The binder covers a largely hydrophobic surface of a D-isomer specific 2-hydroxyacid dehydrogenase catalytic domain-containing protein, formed by several strands, an adjoining helix and the surrounding loops. All structures and binding effects here are computational predictions, with no experimental measurement behind them.

Target sequence: MPATRVVCLSRVWAAELDALQDMLPSDVRYSAVDMDDAARRDDAIASADVLITSVFTREMAERCRNLALLLCPAAGTEYIDRTALPPHVRFEKTGWVTRSRSPST

Starting binder, an 86-residue minibinder: MTKAEAIYMLAFVFHVLNVAHPQMLDALYKNIGIPFDEFFDEFIEYVYERLDEQQRKFLEFALDFIYRAMKKVFNRYREEIKRERQ

Predicted complex (target, then binder):
């Protein structure tokens, strides 16, 4: 089976985040891409099967060719344009840090 | 690890590093002389206090991924800060 292409969009540390590739299974082809480098971002988005991002615009959606899953790891999704998401693409929010539960002291 | 586990692991690592970015920079600026492992322990305590019980179990699974990414980030910024102070 061909590898699943996973693209992570980052505003910082994209080059350093590439270090994670060696820890992933061989059926995952991972890249971290600088969100502000539009040429590289758009090229990576075009080939992505999974996109991990806190920002998703209509312009980005127009570049997608293979996208099946959009993962938003942020607490909020206000920078995700859900109306631009193609209907066959699954959207998931992980919510890892939104636990502002019982007030702490 | 499976492909699915790896994908959600990446999302978790990405989230942790981006949320903690301002705190990491501040800590590095104030503490450029400390070993990475001491910095890492403090960082993990910071993250741990902000997670629920299920996320804390996932954090334990993710520690090697977070450690590798942060070591690269820490070393880069530590060298940049040292150059700026000279």

The binder's first helix lies across the target's strands and reaches its loop residues Trp13, Pro73 and Trp96. The third helix meets the target's helix from Glu16 to Met23. Every replacement is in the binder, and each mutant is built on and compared with the incumbent, the best design so far.

## Mutant 1

The Pro22Glu/Tyr46Trp variant is predicted to associate with the target far more readily than the starting design, and becomes the incumbent. In the binder's second helix, Trp46 reaches target Trp96, whereas the tyrosine had no steady contact. Position 22, in the first helix, has none before or after. The pose shifts, and binder His15 trades a hydrogen bond to the target's Pro73 backbone for one to Thr94. Neither replacement can be credited alone.

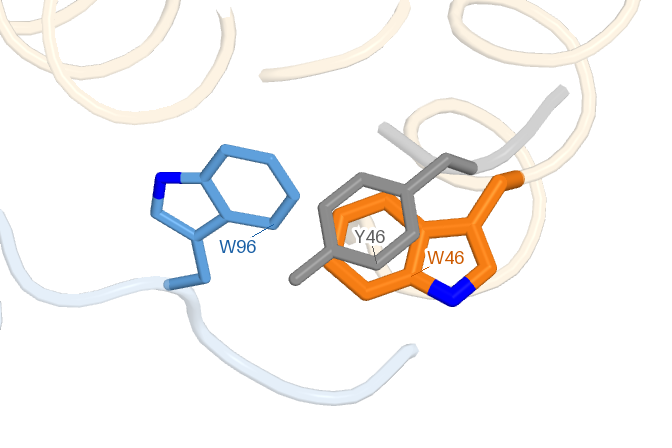
Tyr46Trp beside target Trp96, with the old binder laid onto the new pose; close-ups show the old side chain gray, the new one orange and target residues blue. Throughout, dashed lines are the polar contacts of just the one model drawn; the text counts only contacts that most of the models share.

## Mutant 2

According to the prediction, Phe65Met binds better than the incumbent, and it is carried forward. In the third helix, phenylalanine lay against target Glu16, Leu17, Ala19 and Leu20, while methionine meets Ala19 and Met23. A flexible side chain may fit this helical face more easily than a rigid ring. Binder Trp46 loses its contact with target Trp96.

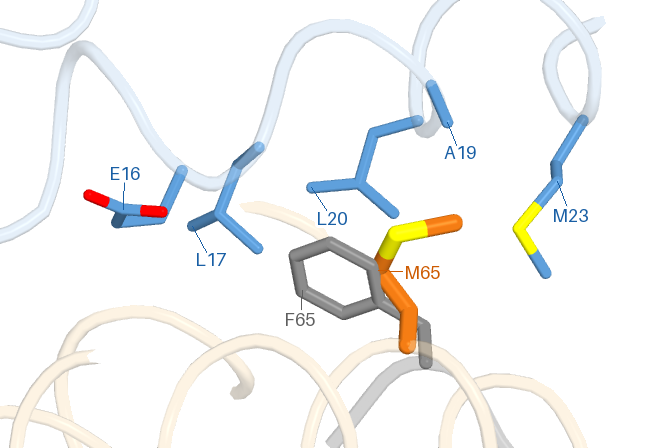
Phe65Met with target Glu16, Leu17, Ala19, Leu20 and Met23.

## Mutant 3

The binder bearing Ala6Tyr performs about like the incumbent in the prediction and is not kept. The tyrosine, early in the first helix, retains alanine's contact with target Pro25 and adds Leu24. This edge of the site apparently has room for bulk without rewarding it.

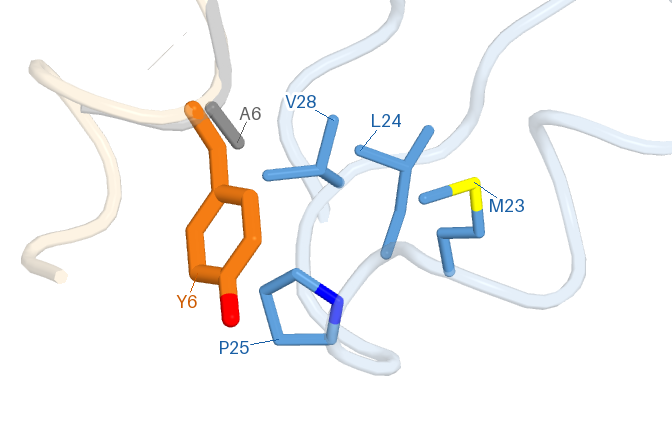
Ala6Tyr with target Met23, Leu24, Pro25 and Val28.

## Mutant 4

Relative to the incumbent, Ile7Lys greatly weakens the predicted association. Isoleucine rests on Val6 and Val50 in the target's strands, whereas lysine only grazes Asp27, and the pose shifts. The likely cause is that a charged side chain cannot fill this nonpolar site without a costly loss of water.

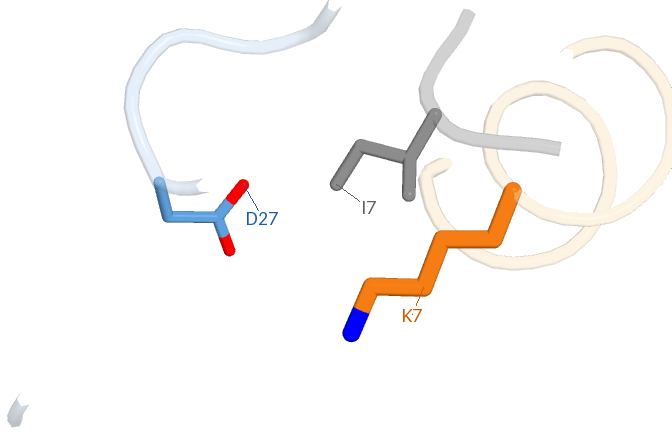
Ile7Lys near target Asp27, with the old binder laid onto the new pose.

## Mutant 5

Once Ala6Leu and Phe14Val are made, the modelled interaction is weakened. Leu6 touches target Leu24 and Pro25, as the tolerated tyrosine did. Midway along the first helix, valine keeps target Leu17 and Pro73 but gives up phenylalanine's contacts with Cys8, Ser10, Trp13 and Tyr30. Position 14 is the likelier cause, though it is not isolated.

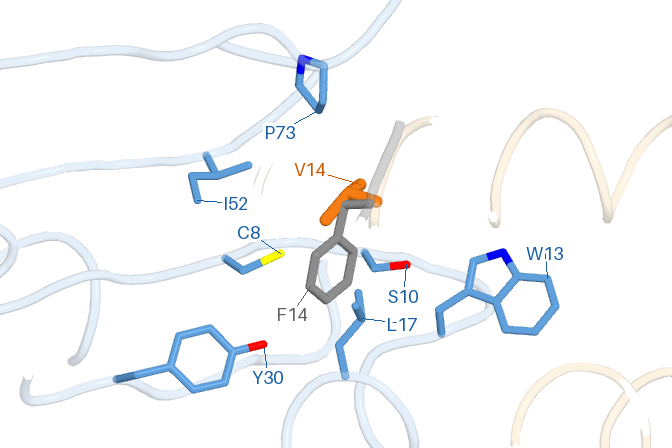
Phe14Val with target Cys8, Ser10, Trp13, Leu17, Tyr30 and Pro73.

## Mutant 6

The Ala6Arg/Arg50Glu variant is predicted to associate far less readily than the incumbent. Arg6 adds contact with target Leu24 and a hydrogen bond to the Met23 backbone, but binder Ile7 loses target Val50. Binder position 50, in the second helix, only skims target Trp96, Thr98 and Arg99 with either charge. These contacts do not clearly explain so large a loss.

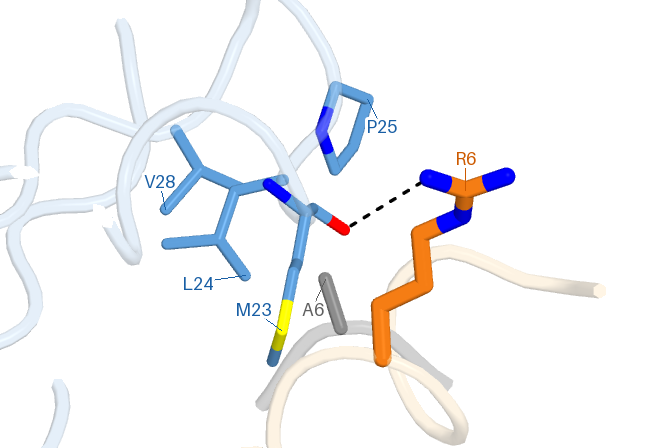
Ala6Arg with target Met23, Leu24, Pro25 and Val28.

## Mutant 7

According to the prediction, Lys3Tyr/Ala69Lys binds far worse than the incumbent. Tyr3 still lies against target Thr4, Asp27 and Val28 but lacks lysine's hydrogen bond to Thr4. In the third helix, Lys69 exchanges alanine's contact with target Trp13 for packing and a backbone hydrogen bond at Glu16. The lost bond or crowding at position 69 could be responsible.

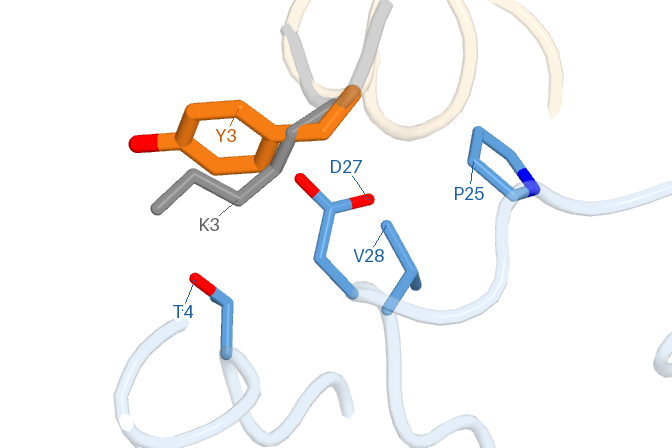
Lys3Tyr with target Thr4, Pro25, Asp27 and Val28.

## Mutant 8

The binder bearing Phe14Ile and His15Ile falls far below the incumbent in predicted binding. Ile14 gains target Ile52 but loses Ser10, Trp13 and Tyr30. Ile15 loses histidine's contacts with target Ala74 and Trp96 and cannot form its hydrogen bond to Thr94. The pose shifts, suggesting that adjacent β-branched residues fit poorly here.

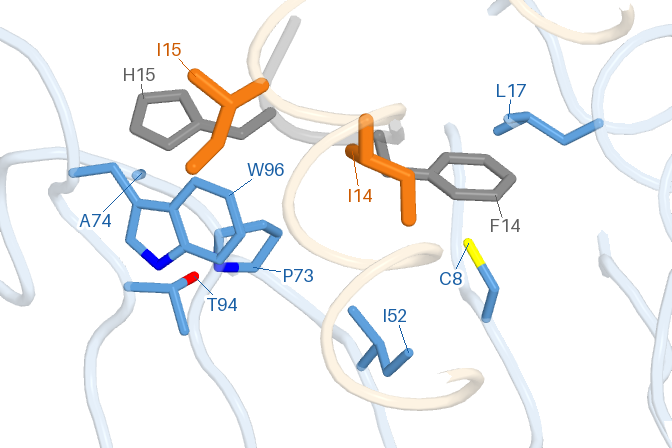
Phe14Ile and His15Ile with target Cys8, Leu17, Ile52, Pro73, Ala74, Thr94 and Trp96.

## Mutant 9

Relative to the incumbent, Phe14His/Val73Lys strengthens the predicted association, and both replacements are carried forward. His14 keeps only target Cys8, Leu17 and Pro73 from phenylalanine's partners. In the third helix, Lys73 retains valine's packing against target Val12 and Trp13, and adds a hydrogen bond to the Val12 backbone. It also forms a salt bridge with target Glu16, while binder Arg76 loses its own. These polar contacts may help, but neither replacement is isolated.

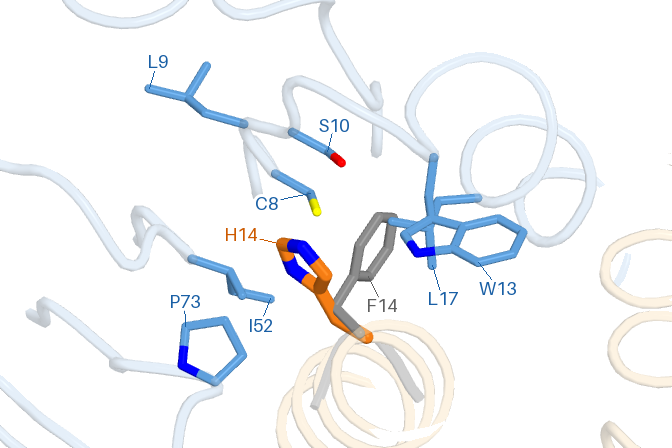
Phe14His with target Cys8, Ser10, Trp13, Leu17 and Pro73.

## Mutant 10

Once Lys73Phe is made, the modelled interaction is severely undermined. Phenylalanine touches only target Val12, giving up the backbone hydrogen bond, the Trp13 contact and the Glu16 salt bridge. A bulky ring seems ill suited to this partly polar spot beside target Trp13.

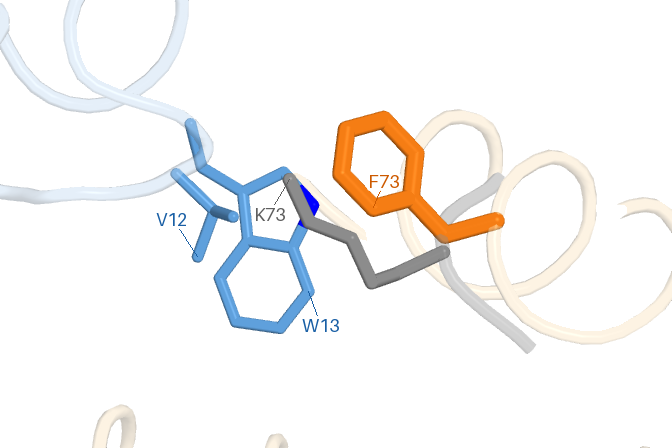
Lys73Phe with target Val12 and Trp13, the old binder laid onto the new pose.

## Mutant 11

The Leu10Phe/Arg50Asp variant is predicted to associate far less readily than the incumbent. In the first helix, Phe10 meets the same target residues as leucine: Leu20, Leu24 and Tyr30. Asp50 turns a like-charge encounter with target Arg99 into a salt bridge. The contacts leave the loss unexplained, although the ring may crowd its pocket, or an acid at position 50 may be unfavorable.

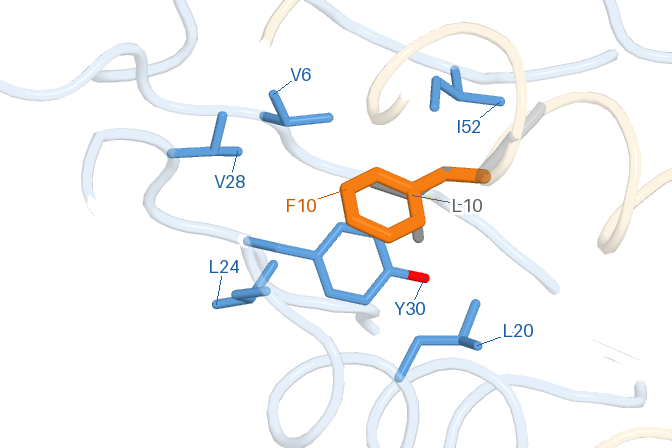
Leu10Phe with target Val6, Leu20, Leu24, Val28, Tyr30 and Ile52.

## Mutant 12

According to the prediction, His15Tyr binds about as well as the incumbent, which stays. Tyrosine keeps histidine's contacts with target Pro73, Ala74, Thr94 and Trp96 and adds Gly95. Either ring seems able to cover these loops.

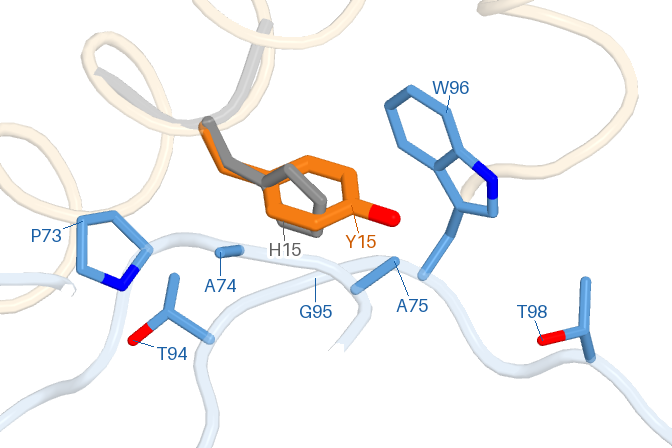
His15Tyr with target Pro73, Ala74, Thr94, Gly95 and Trp96.

## Mutant 13

The binder bearing Phe12Tyr and Lys73Asn underperforms the incumbent in the prediction. Position 12, in the first helix, rests against target Trp96 with either ring. The shorter, neutral Asn73 keeps target Trp13 but loses Val12 and Glu16. The contacts change more at position 73, yet the added hydroxyl at position 12 may also carry a cost.

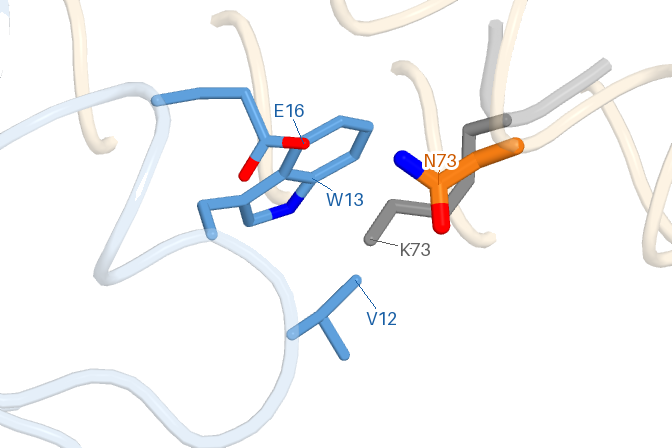
Lys73Asn with target Val12, Trp13 and Glu16.

## Mutant 14

Relative to the incumbent, Val19Ile leaves the predicted association essentially unaltered and is not adopted. Both first-helix side chains touch target Trp96, and binder His15 gains a hydrogen bond to that residue. The extra carbon appears to add little.

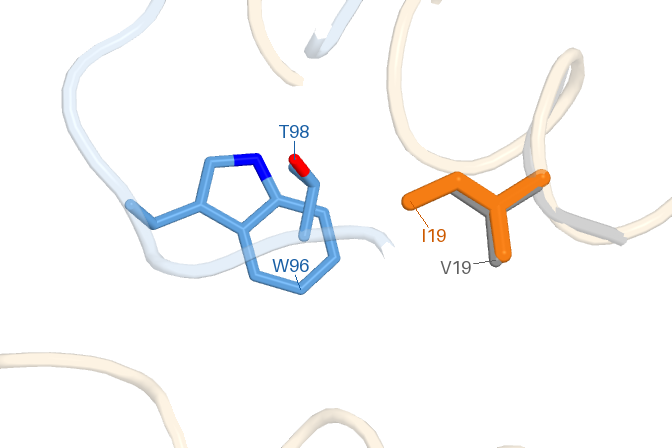
Val19Ile with target Trp96 and Thr98.

## Mutant 15

Once His14Asp and Lys73Val are made, the modelled interaction is roughly preserved, and the incumbent stays. Asp14 keeps target Cys8 but loses Leu17 and Pro73, while Val73 keeps only target Trp13. The contacts do not explain this tolerance. Neither a ring at position 14 nor the Lys73 salt bridge appears indispensable.

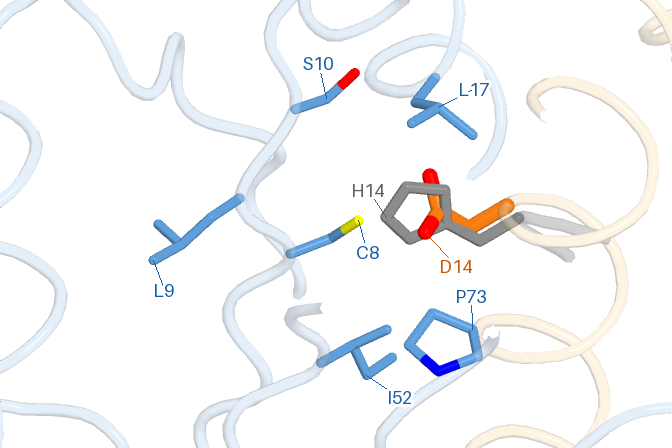
His14Asp with target Cys8, Leu17 and Pro73.

## Mutant 16

The Leu17Trp variant is predicted to associate far less readily than the incumbent. The first-helix leucine lies against target Trp13 and Leu17, and its backbone hydrogen-bonds to Trp13. The new tryptophan keeps target Leu17, touches Val12 and Ala14, and bonds to the Val12 backbone instead. Binder His21 and Met24 also lose target Trp13, suggesting that the large ring disrupts the packing around it.

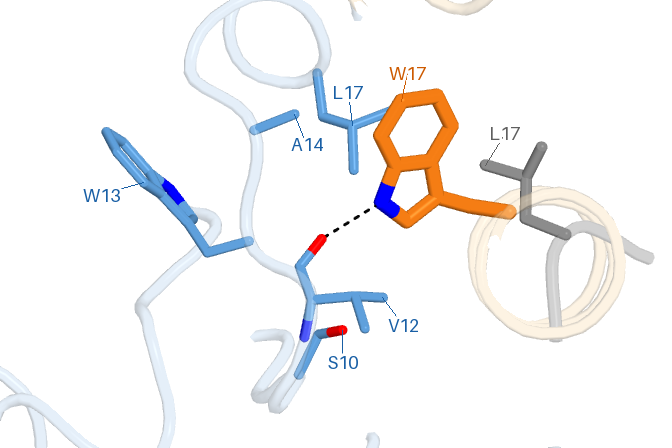
Leu17Trp with target Val12, Trp13, Ala14 and Leu17.

## Mutant 17

According to the prediction, His15Asn/Leu17Met binds much like the incumbent, and it is not kept. Met17 reproduces leucine's contacts with target Trp13 and Leu17. Asn15 gives up much of histidine's packing but hydrogen-bonds to the backbone of target Pro73, Trp96 and Val97. These bonds may offset the loss of binder Val16, Val47 and Leu51 from target Trp96.

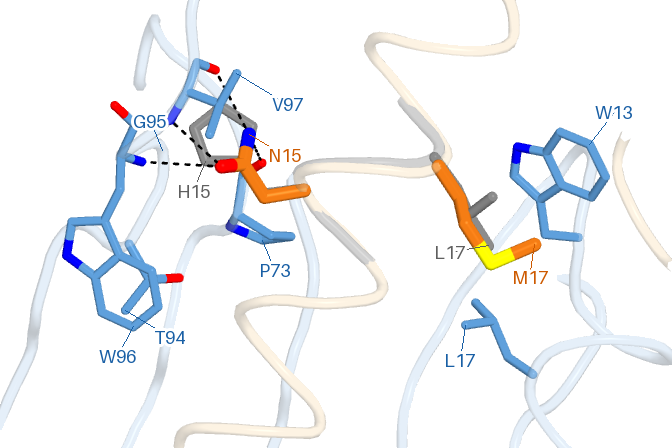
His15Asn and Leu17Met with target Trp13, Leu17, Pro73, Gly95, Trp96 and Val97.

## Overall result

The best design is mutant 9, which carries Phe14His, Pro22Glu, Tyr46Trp, Phe65Met and Val73Lys. Its interface is modelled with confidence, and it is predicted to bind far better than the starting design.

Final sequence: MTKAEAIYMLAFVHHVLNVAHEQMLDALYKNIGIPFDEFFDEFIEWVYERLDEQQRKFLEFALDMIYRAMKKKFNRYREEIKRERQ

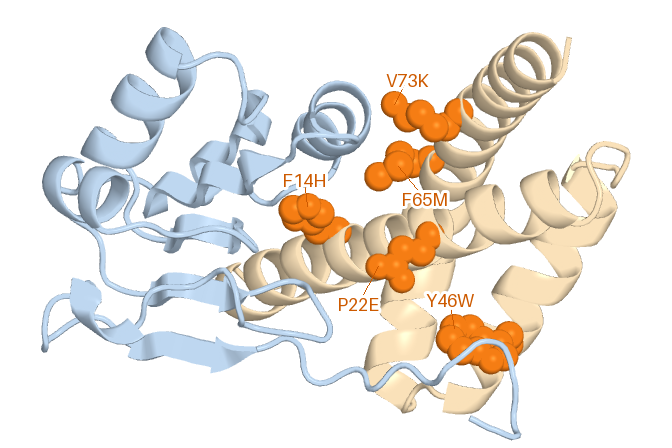
The final complex, with the target pale blue, the binder pale orange and side chains that differ from the start as orange spheres.

## What the target wants

The predictions favor a first helix that presents aliphatic side chains to the target: Ile7 against Val6 and Val50, Leu10 against Leu20, Leu24 and Tyr30, and leucine or methionine at position 17 against Trp13. Binder position 15 accepts histidine, tyrosine or asparagine, which can cover or hydrogen-bond to the loops around target Pro73 and Trp96. Position 14 can be polar, and histidine there with Lys73 is a favored pairing. Methionine at position 65 suits the target's helix, and Trp46, introduced together with Glu22, joins the nonpolar cluster around target Trp96.

The predictions most clearly disfavor lysine at binder position 7, tryptophan at 17 and phenylalanine at 73. Valine or isoleucine at 14, acids at 50, Arg6, Phe10, Ile15 and Tyr3 with Lys69 are suspect, but appear only in double mutants. Extra bulk at positions 6 and 19 brings no predicted gain.